A binder for peptide deformylase faces a mixed chemical problem: the site sets nonpolar side chains among acidic ones and exposed loop backbone. Burying the former is generally favorable, while polar groups stripped of water need new partners.

The target sequence is: MALRHIVTEGDEILRKHCREVTEVTDRIRQTMTDMLETMRAEFGVGIAAPQVGIMRRMFVAEPEPGRVYYMINPVILEQSGSQTGDEGCLSVPGLIGTVDRPSHIKIEALDLDGVRQTYEFDDFDARVMCHEYDHLEGILYTDKATNVREAIEEADEEGVPSDEKKQDGSN

The starting nanobody is: QLQLVESGGGLVQAGGSLRLSCTASGSVFIMGWFRQGPGKEREFVAYISVSNGITYYADSVKGRFTISRDNAKNTLYLQMNSLKSEDTAVYYCAATKRPDIYGRAVWGKGTRVTVSS

The predicted pose of the binder on its target:
């Protein structure tokens, strides 16, 4: 039970393809428990193993507090629909961007007991799963995003709202 | 813009209690407390989910601190009991506005808690 260091953009591990977990061992279970604690301490809703320096195909998601999903060797079986929304990432601090995702997915993965489970997710939950799955492929949300900008909740950012999108049109 | 205003900090003797409050000016999804002691990095203390009331605590405060929320007042509380000198810190309220994959919470300005011997 230990908080892990979060790897940030610029580290090549975030761009590599993760390797499958061959056996769900006590070490794997402990690693995923540490990932969950690390995620929660950052108010996160998902975290993938490469974000903590581990090149294994596993992620943890908690789209709603108290509902934890451990996803080992995940495979997206189906996806449909579409949604548009903002994403940020613990590994790309200070930025958010607008990303299109499926609005429904069917995903299969091993749980912490090594048992194969099939899940269906909608809307925000589907967005979280797609976001974390991409990390296992070395894909950051910024690869898919438009309107990437600083994640400033309000107007503490001077000059930010000035003239950006206007295209000078007003004169 | 979501704003968070903390209050309730002060000087207290070891073994004593304090209750911190944080009022939010708008809708929130998760609210929680972080603290930063002298010369230390910020550390997580506790959070609560607004929608279902589920709570999480750092190991260092389990059994001594209780996080709770008054939904009608949009106000978060941290009841701190059995205070120790290592609990001395500036306590920050933090919140997220919705279940988003953001990278940032909104932060209050903090309230100082000093635990004396």
């Amino acid at each position: 039970m230990a908080l892990r260091h979060i790897v940030t953009e610029g580290d090549e591990i975030l761009r590599k393809h993760c390797r499958e977990v061959t056996e769900v061992t006590d070490r794997i279970r402990q690693t995923m428990t540490d990932m969950l604690e690390t995620m929660r301490a950052e108010f996160g809703v998902g975290i993938a193993a490469p974000q903590v320096g581990i090149m294994r195909r596993m992620f943890v998601a908690e789209p709603e507090p108290g509902r934890v999903y451990y996803m080992i060797n995940p495979v997206i079986l189906e996806q449909s629909g579409s949604q548009t929304g903002d994403e940020g990432c613990l590994s790309v601090p200070g930025l958010i961007g607008t990303v299109d995702r499926p609005s429904h997915i069917k995903i299969e993965a091993l749980d912490l007991d090594g048992v194969r489970q099939t899940y269906e997710f909608d809307d925000f939950d589907a967005r979280v799963m797609c976001h974390e799955y991409d990390h296992l492929e070395g894909i950051l949300y910024t690869d898919k995003a438009t309107n990437v900008r600083e994640a400033i909740e309000e107007a503490d950012e001077e000059g930010v709202p000035s003239d950006e999108k206007k295209q000078d049109g007003s004169n | 813009q979501l704003q968070l205003v903390e209050s309730g900090g002060g000087l207290v003797q070891a073994g004593g209690s304090l209750r911190l409050s944080c009022t939010a000016s708008g809708s929130v999804f998760i609210m929680g407390w972080f603290r930063q002691g002298p010369g230390k990095e910020r550390e997580f203390v506790a959070y609560i989910s607004v929608s279902n009331g589920i709570t999480y605590y750092a190991d260092s405060v389990k059994g001594r601190f209780t996080i709770s929320r008054d939904n009608a007042k949009n106000t978060l509380y941290l009841q701190m009991n059995s205070l120790k000198s290592e609990d001395t810190a500036v306590y920050y309220c933090a919140a997220t506005k919705r279940p988003d994959i953001y990278g940032r919470a909104v932060w209050g300005k903090g309230t100082r808690v000093t635990v004396s011997s």

All structures and binding effects here are computed predictions, not measurements. Numbering runs sequentially along each chain rather than by an antibody scheme, and residues belong to the binder unless marked as the target's. CDR1, CDR2 and CDR3 are the nanobody's binding loops. Each trial modifies the parent sequence, the best design so far.

## Trial 1: Y102W

Problem: Y102, in CDR3, grazes target G88 and C89. Does Y102W help, hurt, or make no difference?

Solution: It is predicted to be neutral and is not kept. Tryptophan packs against target V45, E87, G88, V128 and H131, but the binder shifts. P99 leaves target F124, while I101 loses target R127 and its backbone hydrogen bond to target G88. Gains and losses plausibly cancel.

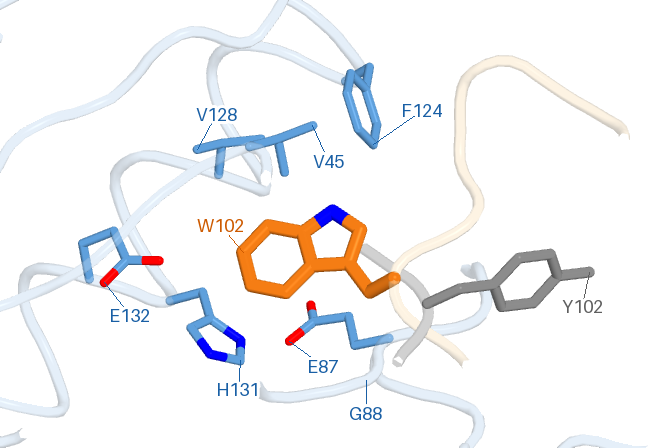
Y102W (old side chain gray, new orange) with target V45, E87, G88, V128 and H131 (blue). These views use one predicted model apiece and draw its polar contacts as dashes; the text goes by what most predictions agree on, which may be fewer bonds.

## Trial 2: R104N

Problem: R104, in CDR3, rests on target A151. Suppose R104N were present. Would the binder be poorer?

Solution: No, it is predicted to be about as good, and the parent sequence stays. Asparagine keeps the contact, which apparently does not require arginine, and R98 gains a salt bridge to target D86.

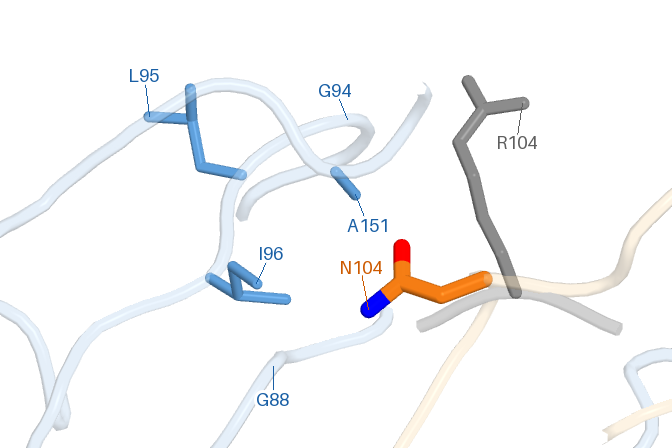
R104N with target G94, L95, I96 and A151.

## Trial 3: Y102L

Problem: Y102L removes the ring that brushes target G88 and C89. We need a binder at least as good as the parent sequence. Does this clear the bar?

Solution: No, its predicted binding falls short. Leucine meets target E87, but the binder moves and I101 loses its backbone bond to target G88. Unlike tryptophan, leucine seems to offer too little packing in return.

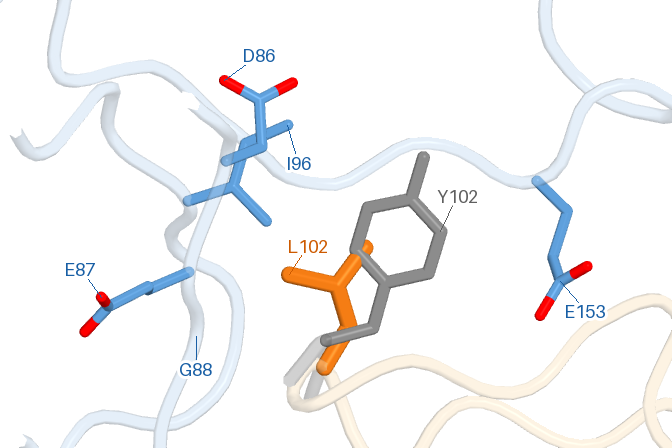
Y102L with target D86, E87 and G88.

## Trial 4: V106R

Problem: V106, at the end of CDR3, lies against target E153. Does V106R damage the interface?

Solution: No, binding is predicted to hold, though the substitution is not kept. Arginine touches target E153 without forming a salt bridge, and F34 slips off target A41. Neighboring opposite charges do not guarantee a gain.

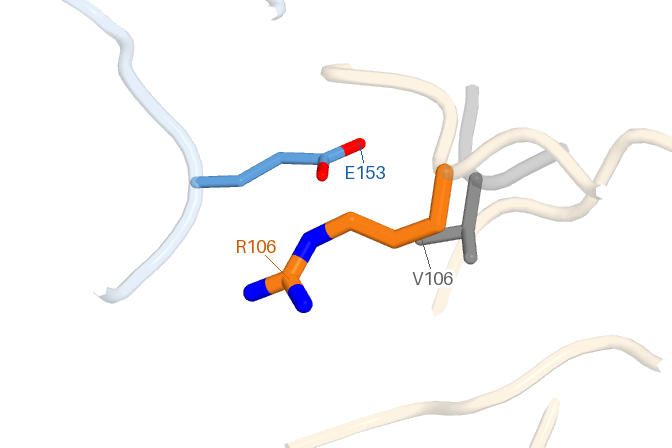
V106R with target E153.

## Trial 5: F29I

Problem: F29, in CDR1, only skims target P63 and P65. Does the F29I variant bind less or more avidly?

Solution: Far less avidly, by prediction. Isoleucine finds no steady contact, and Y56 loses its hydrogen bond to target E62. The ring's faint contacts hardly explain so large a drop; perhaps it supports the loop's shape.

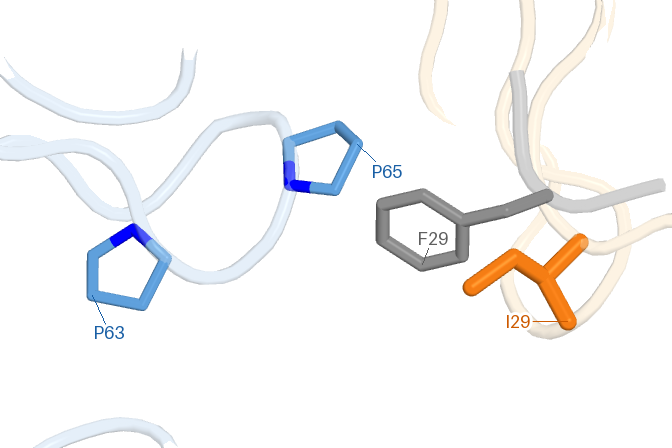
F29I with target P63 and P65.

## Trial 6: Y47D/S51G/Y56V/I101P

Problem: In and around CDR2, Y47 lies on target R40 and F43, S51 grazes target E64, and Y56 hydrogen-bonds to target R40, E62 and G66. In CDR3, I101 nestles among target V45, F124, V128 and their neighbors. After Y47D/S51G/Y56V/I101P, does the binder attach better?

Solution: No, it is predicted to attach far less well, and no reliable binding arrangement emerges. Two contacting rings disappear, and proline cannot donate a backbone hydrogen bond, but no single substitution can be blamed.

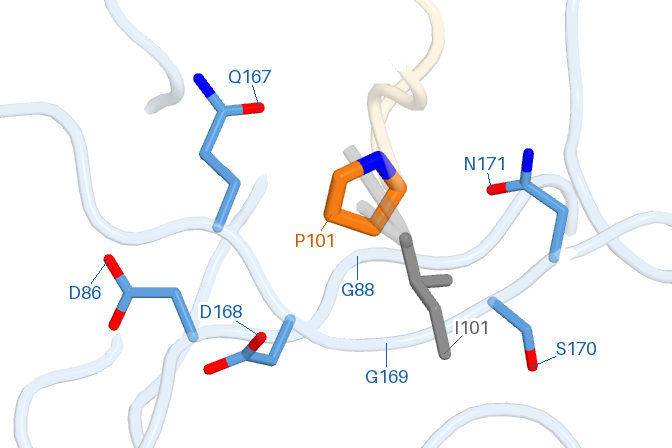
I101P with target D86, G88 and Q167 to N171.

## Trial 7: F29W/I54V/P99E/Y102W

Problem: F29 and CDR2's I54 lightly touch the loop around target P65, P99 rests on target F124, and Y102 grazes target G88 and C89. How does F29W/I54V/P99E/Y102W rate: helpful, harmful, or neutral?

Solution: It helps predicted binding and becomes the parent sequence. W29 and V54 settle against target P65, while E99 has no steady partner. W102 fills the pocket lined by target V45, E87, G88, F124, R127, V128 and H131, and hydrogen-bonds to the backbone of target D86. I101 gives up several contacts there. Since Y102W alone is neutral, the gain probably requires at least one of its companions.

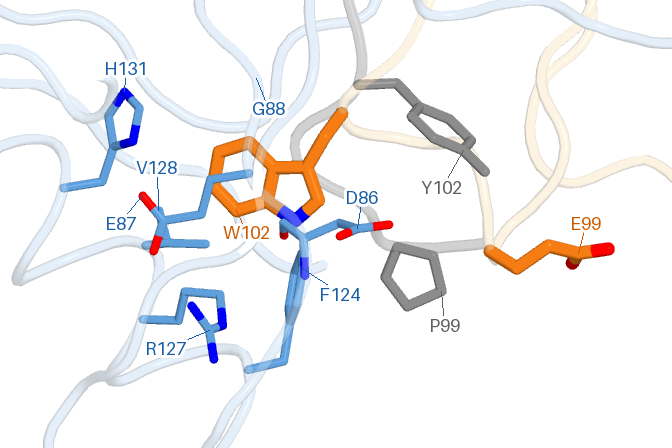
Y102W and P99E with target D86, E87, F124, R127 and H131.

## Trial 8: A105K

Problem: A105, in CDR3, sits against target F43. Would A105K make this a poorer binder?

Solution: No, a better one is predicted, and the substitution is carried forward. Lysine keeps that contact and hydrogen-bonds to the backbone of target E42. As the binder shifts, framework F44 reaches target F43 and S51 bonds to target E64. A long hydrocarbon stem with a polar tip seems to suit this mixed surface.

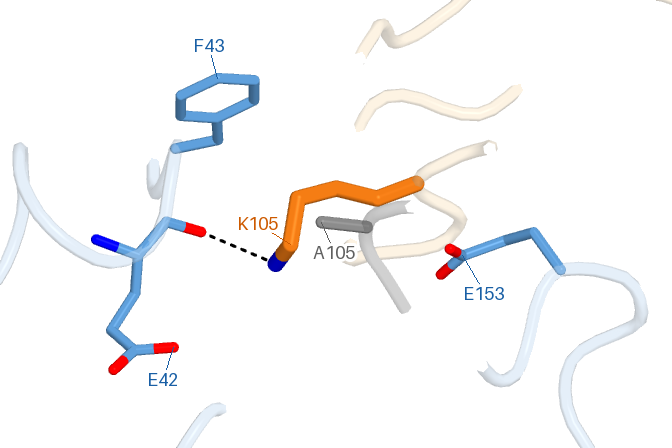
A105K with target E42, F43 and E153.

## Trial 9: I30V/S49V/R98Y/K105R

Problem: Across the three loops, I30 and K105 contact target F43, S49 meets target P65, and R98 brushes target E64. Does I30V/S49V/R98Y/K105R at least match the parent sequence?

Solution: No, it falls far short in the prediction, and the binder cannot be placed with confidence. Disturbed packing around target F43 is one possibility, but the four effects cannot be separated.

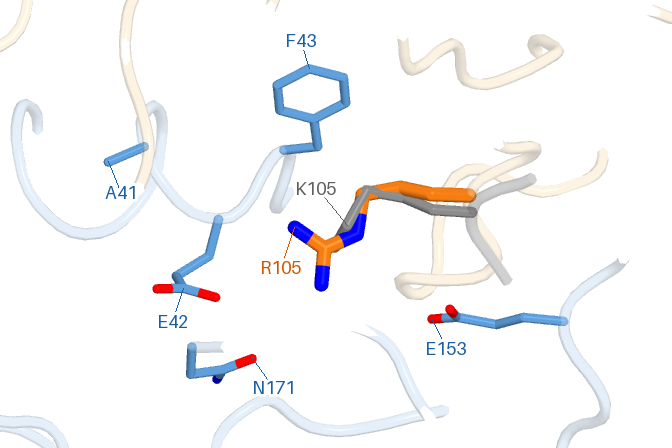
K105R with target A41, E42 and F43.

## Trial 10: G32N

Problem: G32, in the framework just after CDR1, scarcely reaches target F43. Can you tell whether G32N damages the interface?

Solution: Yes, predicted binding suffers greatly. Asparagine contacts target F43 and R104 gains target I152, but F44 and Y47 both lose target F43, and V54 leaves target P65. Glycine probably provides the space that the target's ring needs.

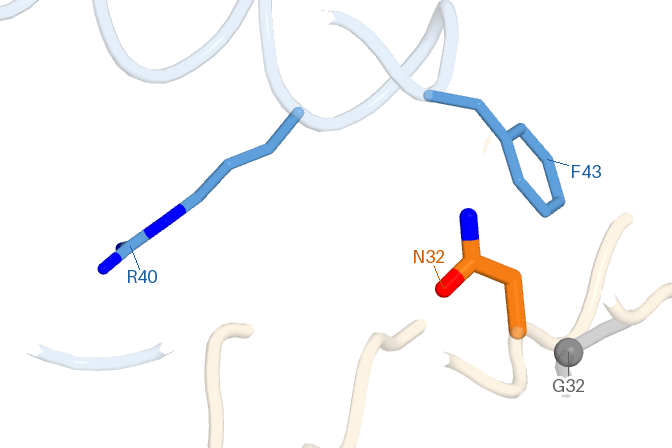
G32N with target R40 and F43.

## Trial 11: I101S

Problem: I101 now leans on target V45 and F124. Does the I101S variant bind less or more avidly?

Solution: More avidly, as modelled, so it becomes the parent sequence. Serine makes no steady contact, but E99 and D100 move onto target F124. The gain comes despite E99 nearing the like-charged target D125, S51 losing its bond to target E64, and W102 packing less on target D86. With W102 in the pocket, a smaller neighbor may let the loop settle better.

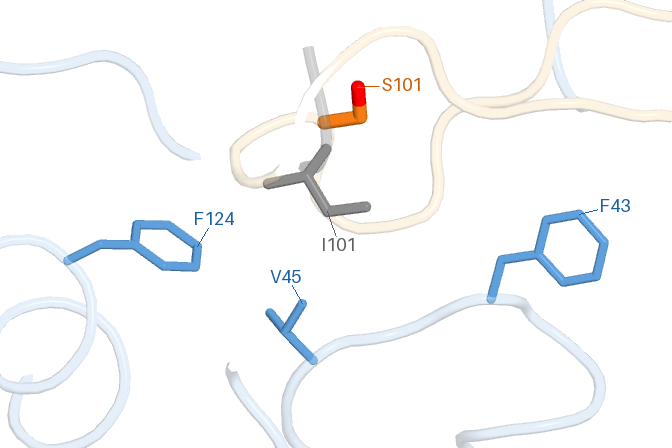
I101S with target F43, V45 and F124.

## Trial 12: K97N

Problem: K97, in CDR3, has no lasting contact with the target. After K97N, does the binder attach better?

Solution: No, predicted attachment is about as before, and the parent sequence stays. The binder shifts, but asparagine also finds no partner, suggesting that this side chain contributes little.

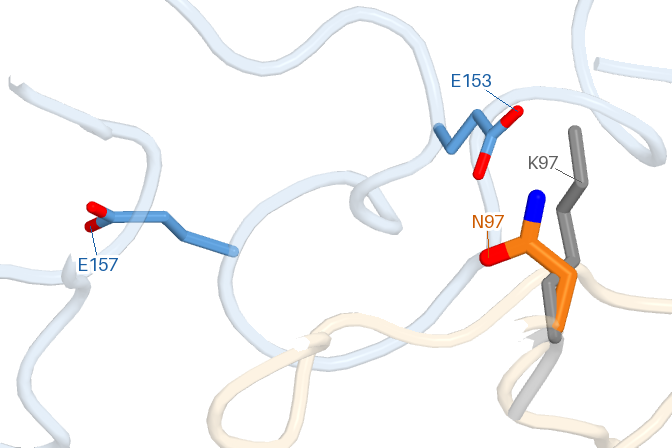
K97N with target E153 and E157.

## Trial 13: E99S

Problem: E99 lies on target F124, close to the negative charge of target D125. Does E99S help, hurt, or neither?

Solution: Neither, by prediction, so E99 remains. Serine only grazes target V45 and F124. Relief from repulsion may be offset by lost packing.

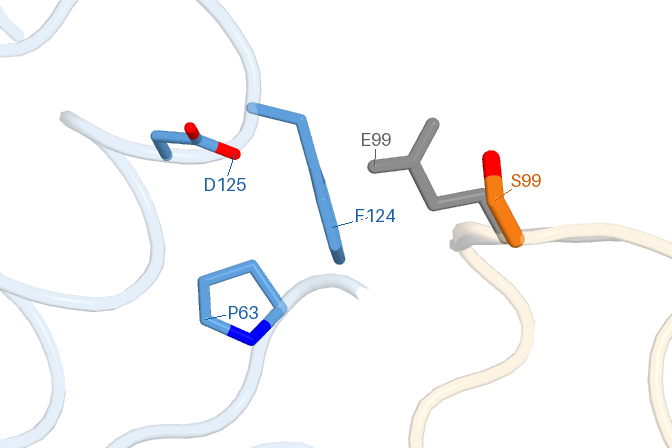
E99S with target P63, F124 and D125.

## Trial 14: S49T/E99F/D100M/W102E

Problem: S49 touches target P65, E99 and D100 rest on target F124, and W102 occupies the pocket. Suppose S49T/E99F/D100M/W102E were present. Would the binder be poorer?

Solution: Yes, it is predicted to be far poorer. T49 keeps its contact, but CDR3 rearranges: M100 enters the pocket, F99 moves to target D86, E87 and I96, and E102 moves to target C89 and L90. R98 gains salt bridges to target E64 and D125, while I30, N52 and V54 lose contacts at target E64 and P65. Losing the tryptophan may contribute, though this trial does not isolate it.

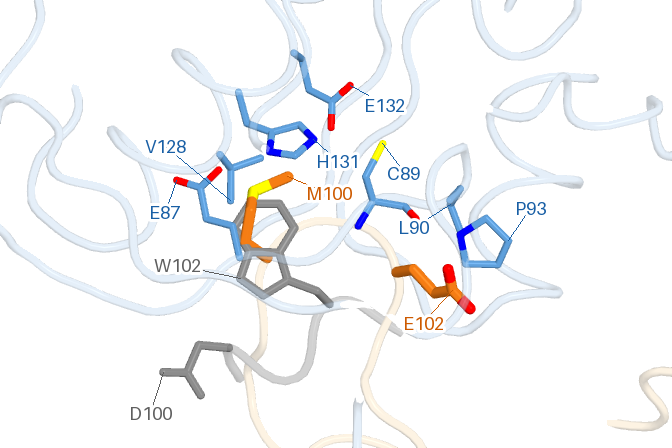
W102E and D100M with target E87, C89, L90, V128 and H131.

## Trial 15: R98Y

Problem: R98 forms a salt bridge with target E154. Is the R98Y variant at least as good as the parent sequence?

Solution: Yes, it roughly matches it in predicted binding, without replacing it. Tyrosine lies against target E154 and K165, so packing may compensate for the lost charge pair.

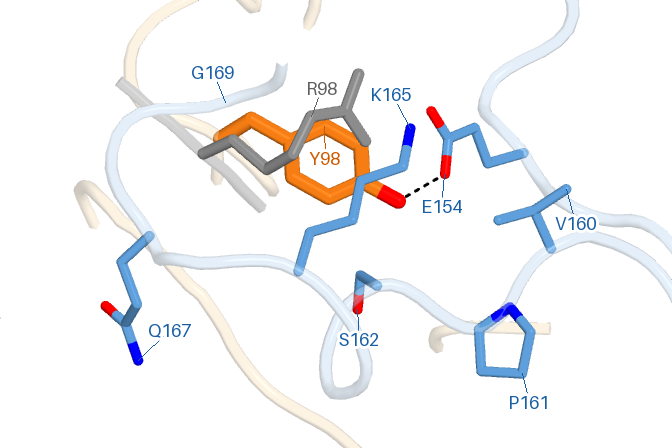
R98Y with target E154 and K165.

## Trial 16: W102H

Problem: W102 spans the pocket and bonds to the backbone of target D86. Does W102H damage the interface?

Solution: Yes, binding is expected to suffer. Histidine keeps target V45, G88 and H131 and bonds to the target G88 backbone, but misses target E87, F124, R127 and V128. E99 and D100 also leave target F124, which R98 now touches. The smaller, more polar ring probably underfills the pocket.

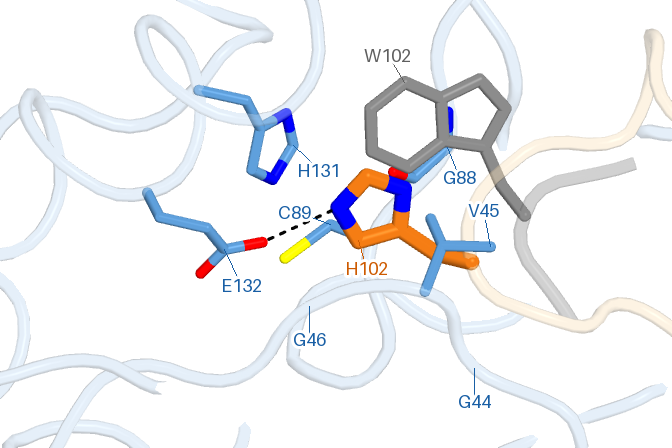
W102H with target V45, G88, C89 and H131.

## Trial 17: W29F/T96V/R104N/K105P

Problem: W29 now grazes target P65, and T96 and K105 contact target F43. R104 rests on target I96 and A151 and pairs with target E154, while K105 pairs with target E42. After W29F/T96V/R104N/K105P, does the binder attach better?

Solution: No, it is predicted to attach less well. F29 packs against target P65, V96 keeps target F43, and N104 bonds to the backbone of target G94 and L95. Both salt bridges vanish, however, and P105 only skims target F43 and I152. Losing lysine is a plausible cause given trial 8, but is not tested alone here.

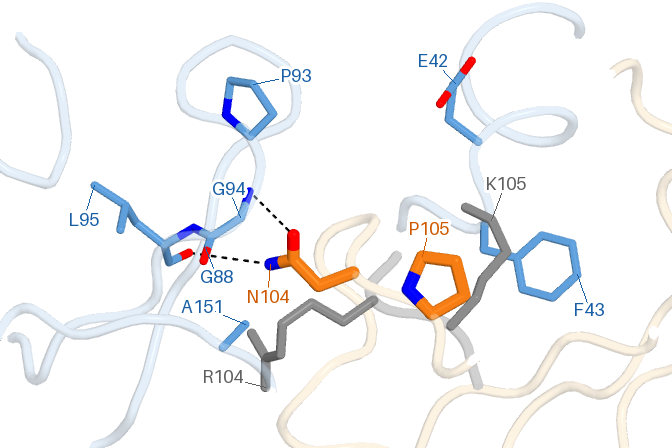
R104N and K105P with target E42, F43, G94, L95 and A151.

## What the target asks of a binder

The best design comes from trial 11 and carries F29W/I54V/P99E/I101S/Y102W/A105K. It is predicted to bind far better than the start, with a confidently modelled interface.

Its sequence is: QLQLVESGGGLVQAGGSLRLSCTASGSVWIMGWFRQGPGKEREFVAYISVSNGVTYYADSVKGRFTISRDNAKNTLYLQMNSLKSEDTAVYYCAATKREDSWGRKVWGKGTRVTVSS

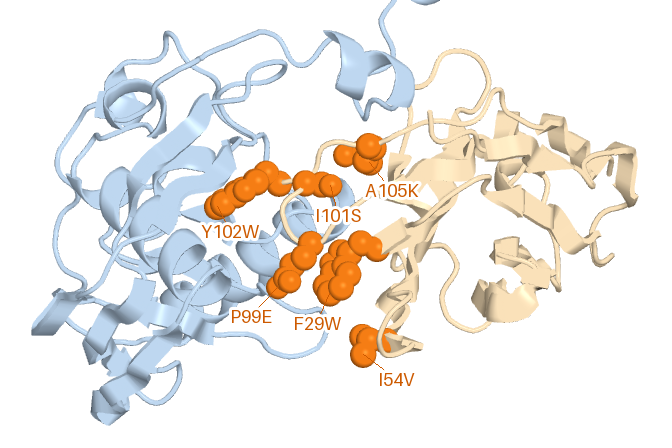
The final complex, with the target pale blue, the binder pale orange, and side chains that differ from the start as orange spheres.

The predictions favor a grip on three regions. In the pocket around target V45, F124 and H131, they favor a large aromatic at position 102, with tryptophan offering both broad packing and a hydrogen bond. Once it is seated, serine suits position 101 better than isoleucine.

Around target F43, they favor a cradle of I30, F34, F44, Y47, A94 and T96, with glycine leaving room at 32 and lysine at 105 reaching target E42. Along target E62 to G66, the favored design retains hydrogen bonds from N52 and Y56, packing from S49 and V54, and an aromatic nearby at 29.

Positions 97, 98, 99, 104 and 106 each tolerate the single substitution tried, without predicted gain. The predictions argue against crowding position 32, putting isoleucine at 29, or shrinking 102 to leucine or histidine, and they counsel caution in replacing several established contacts at once.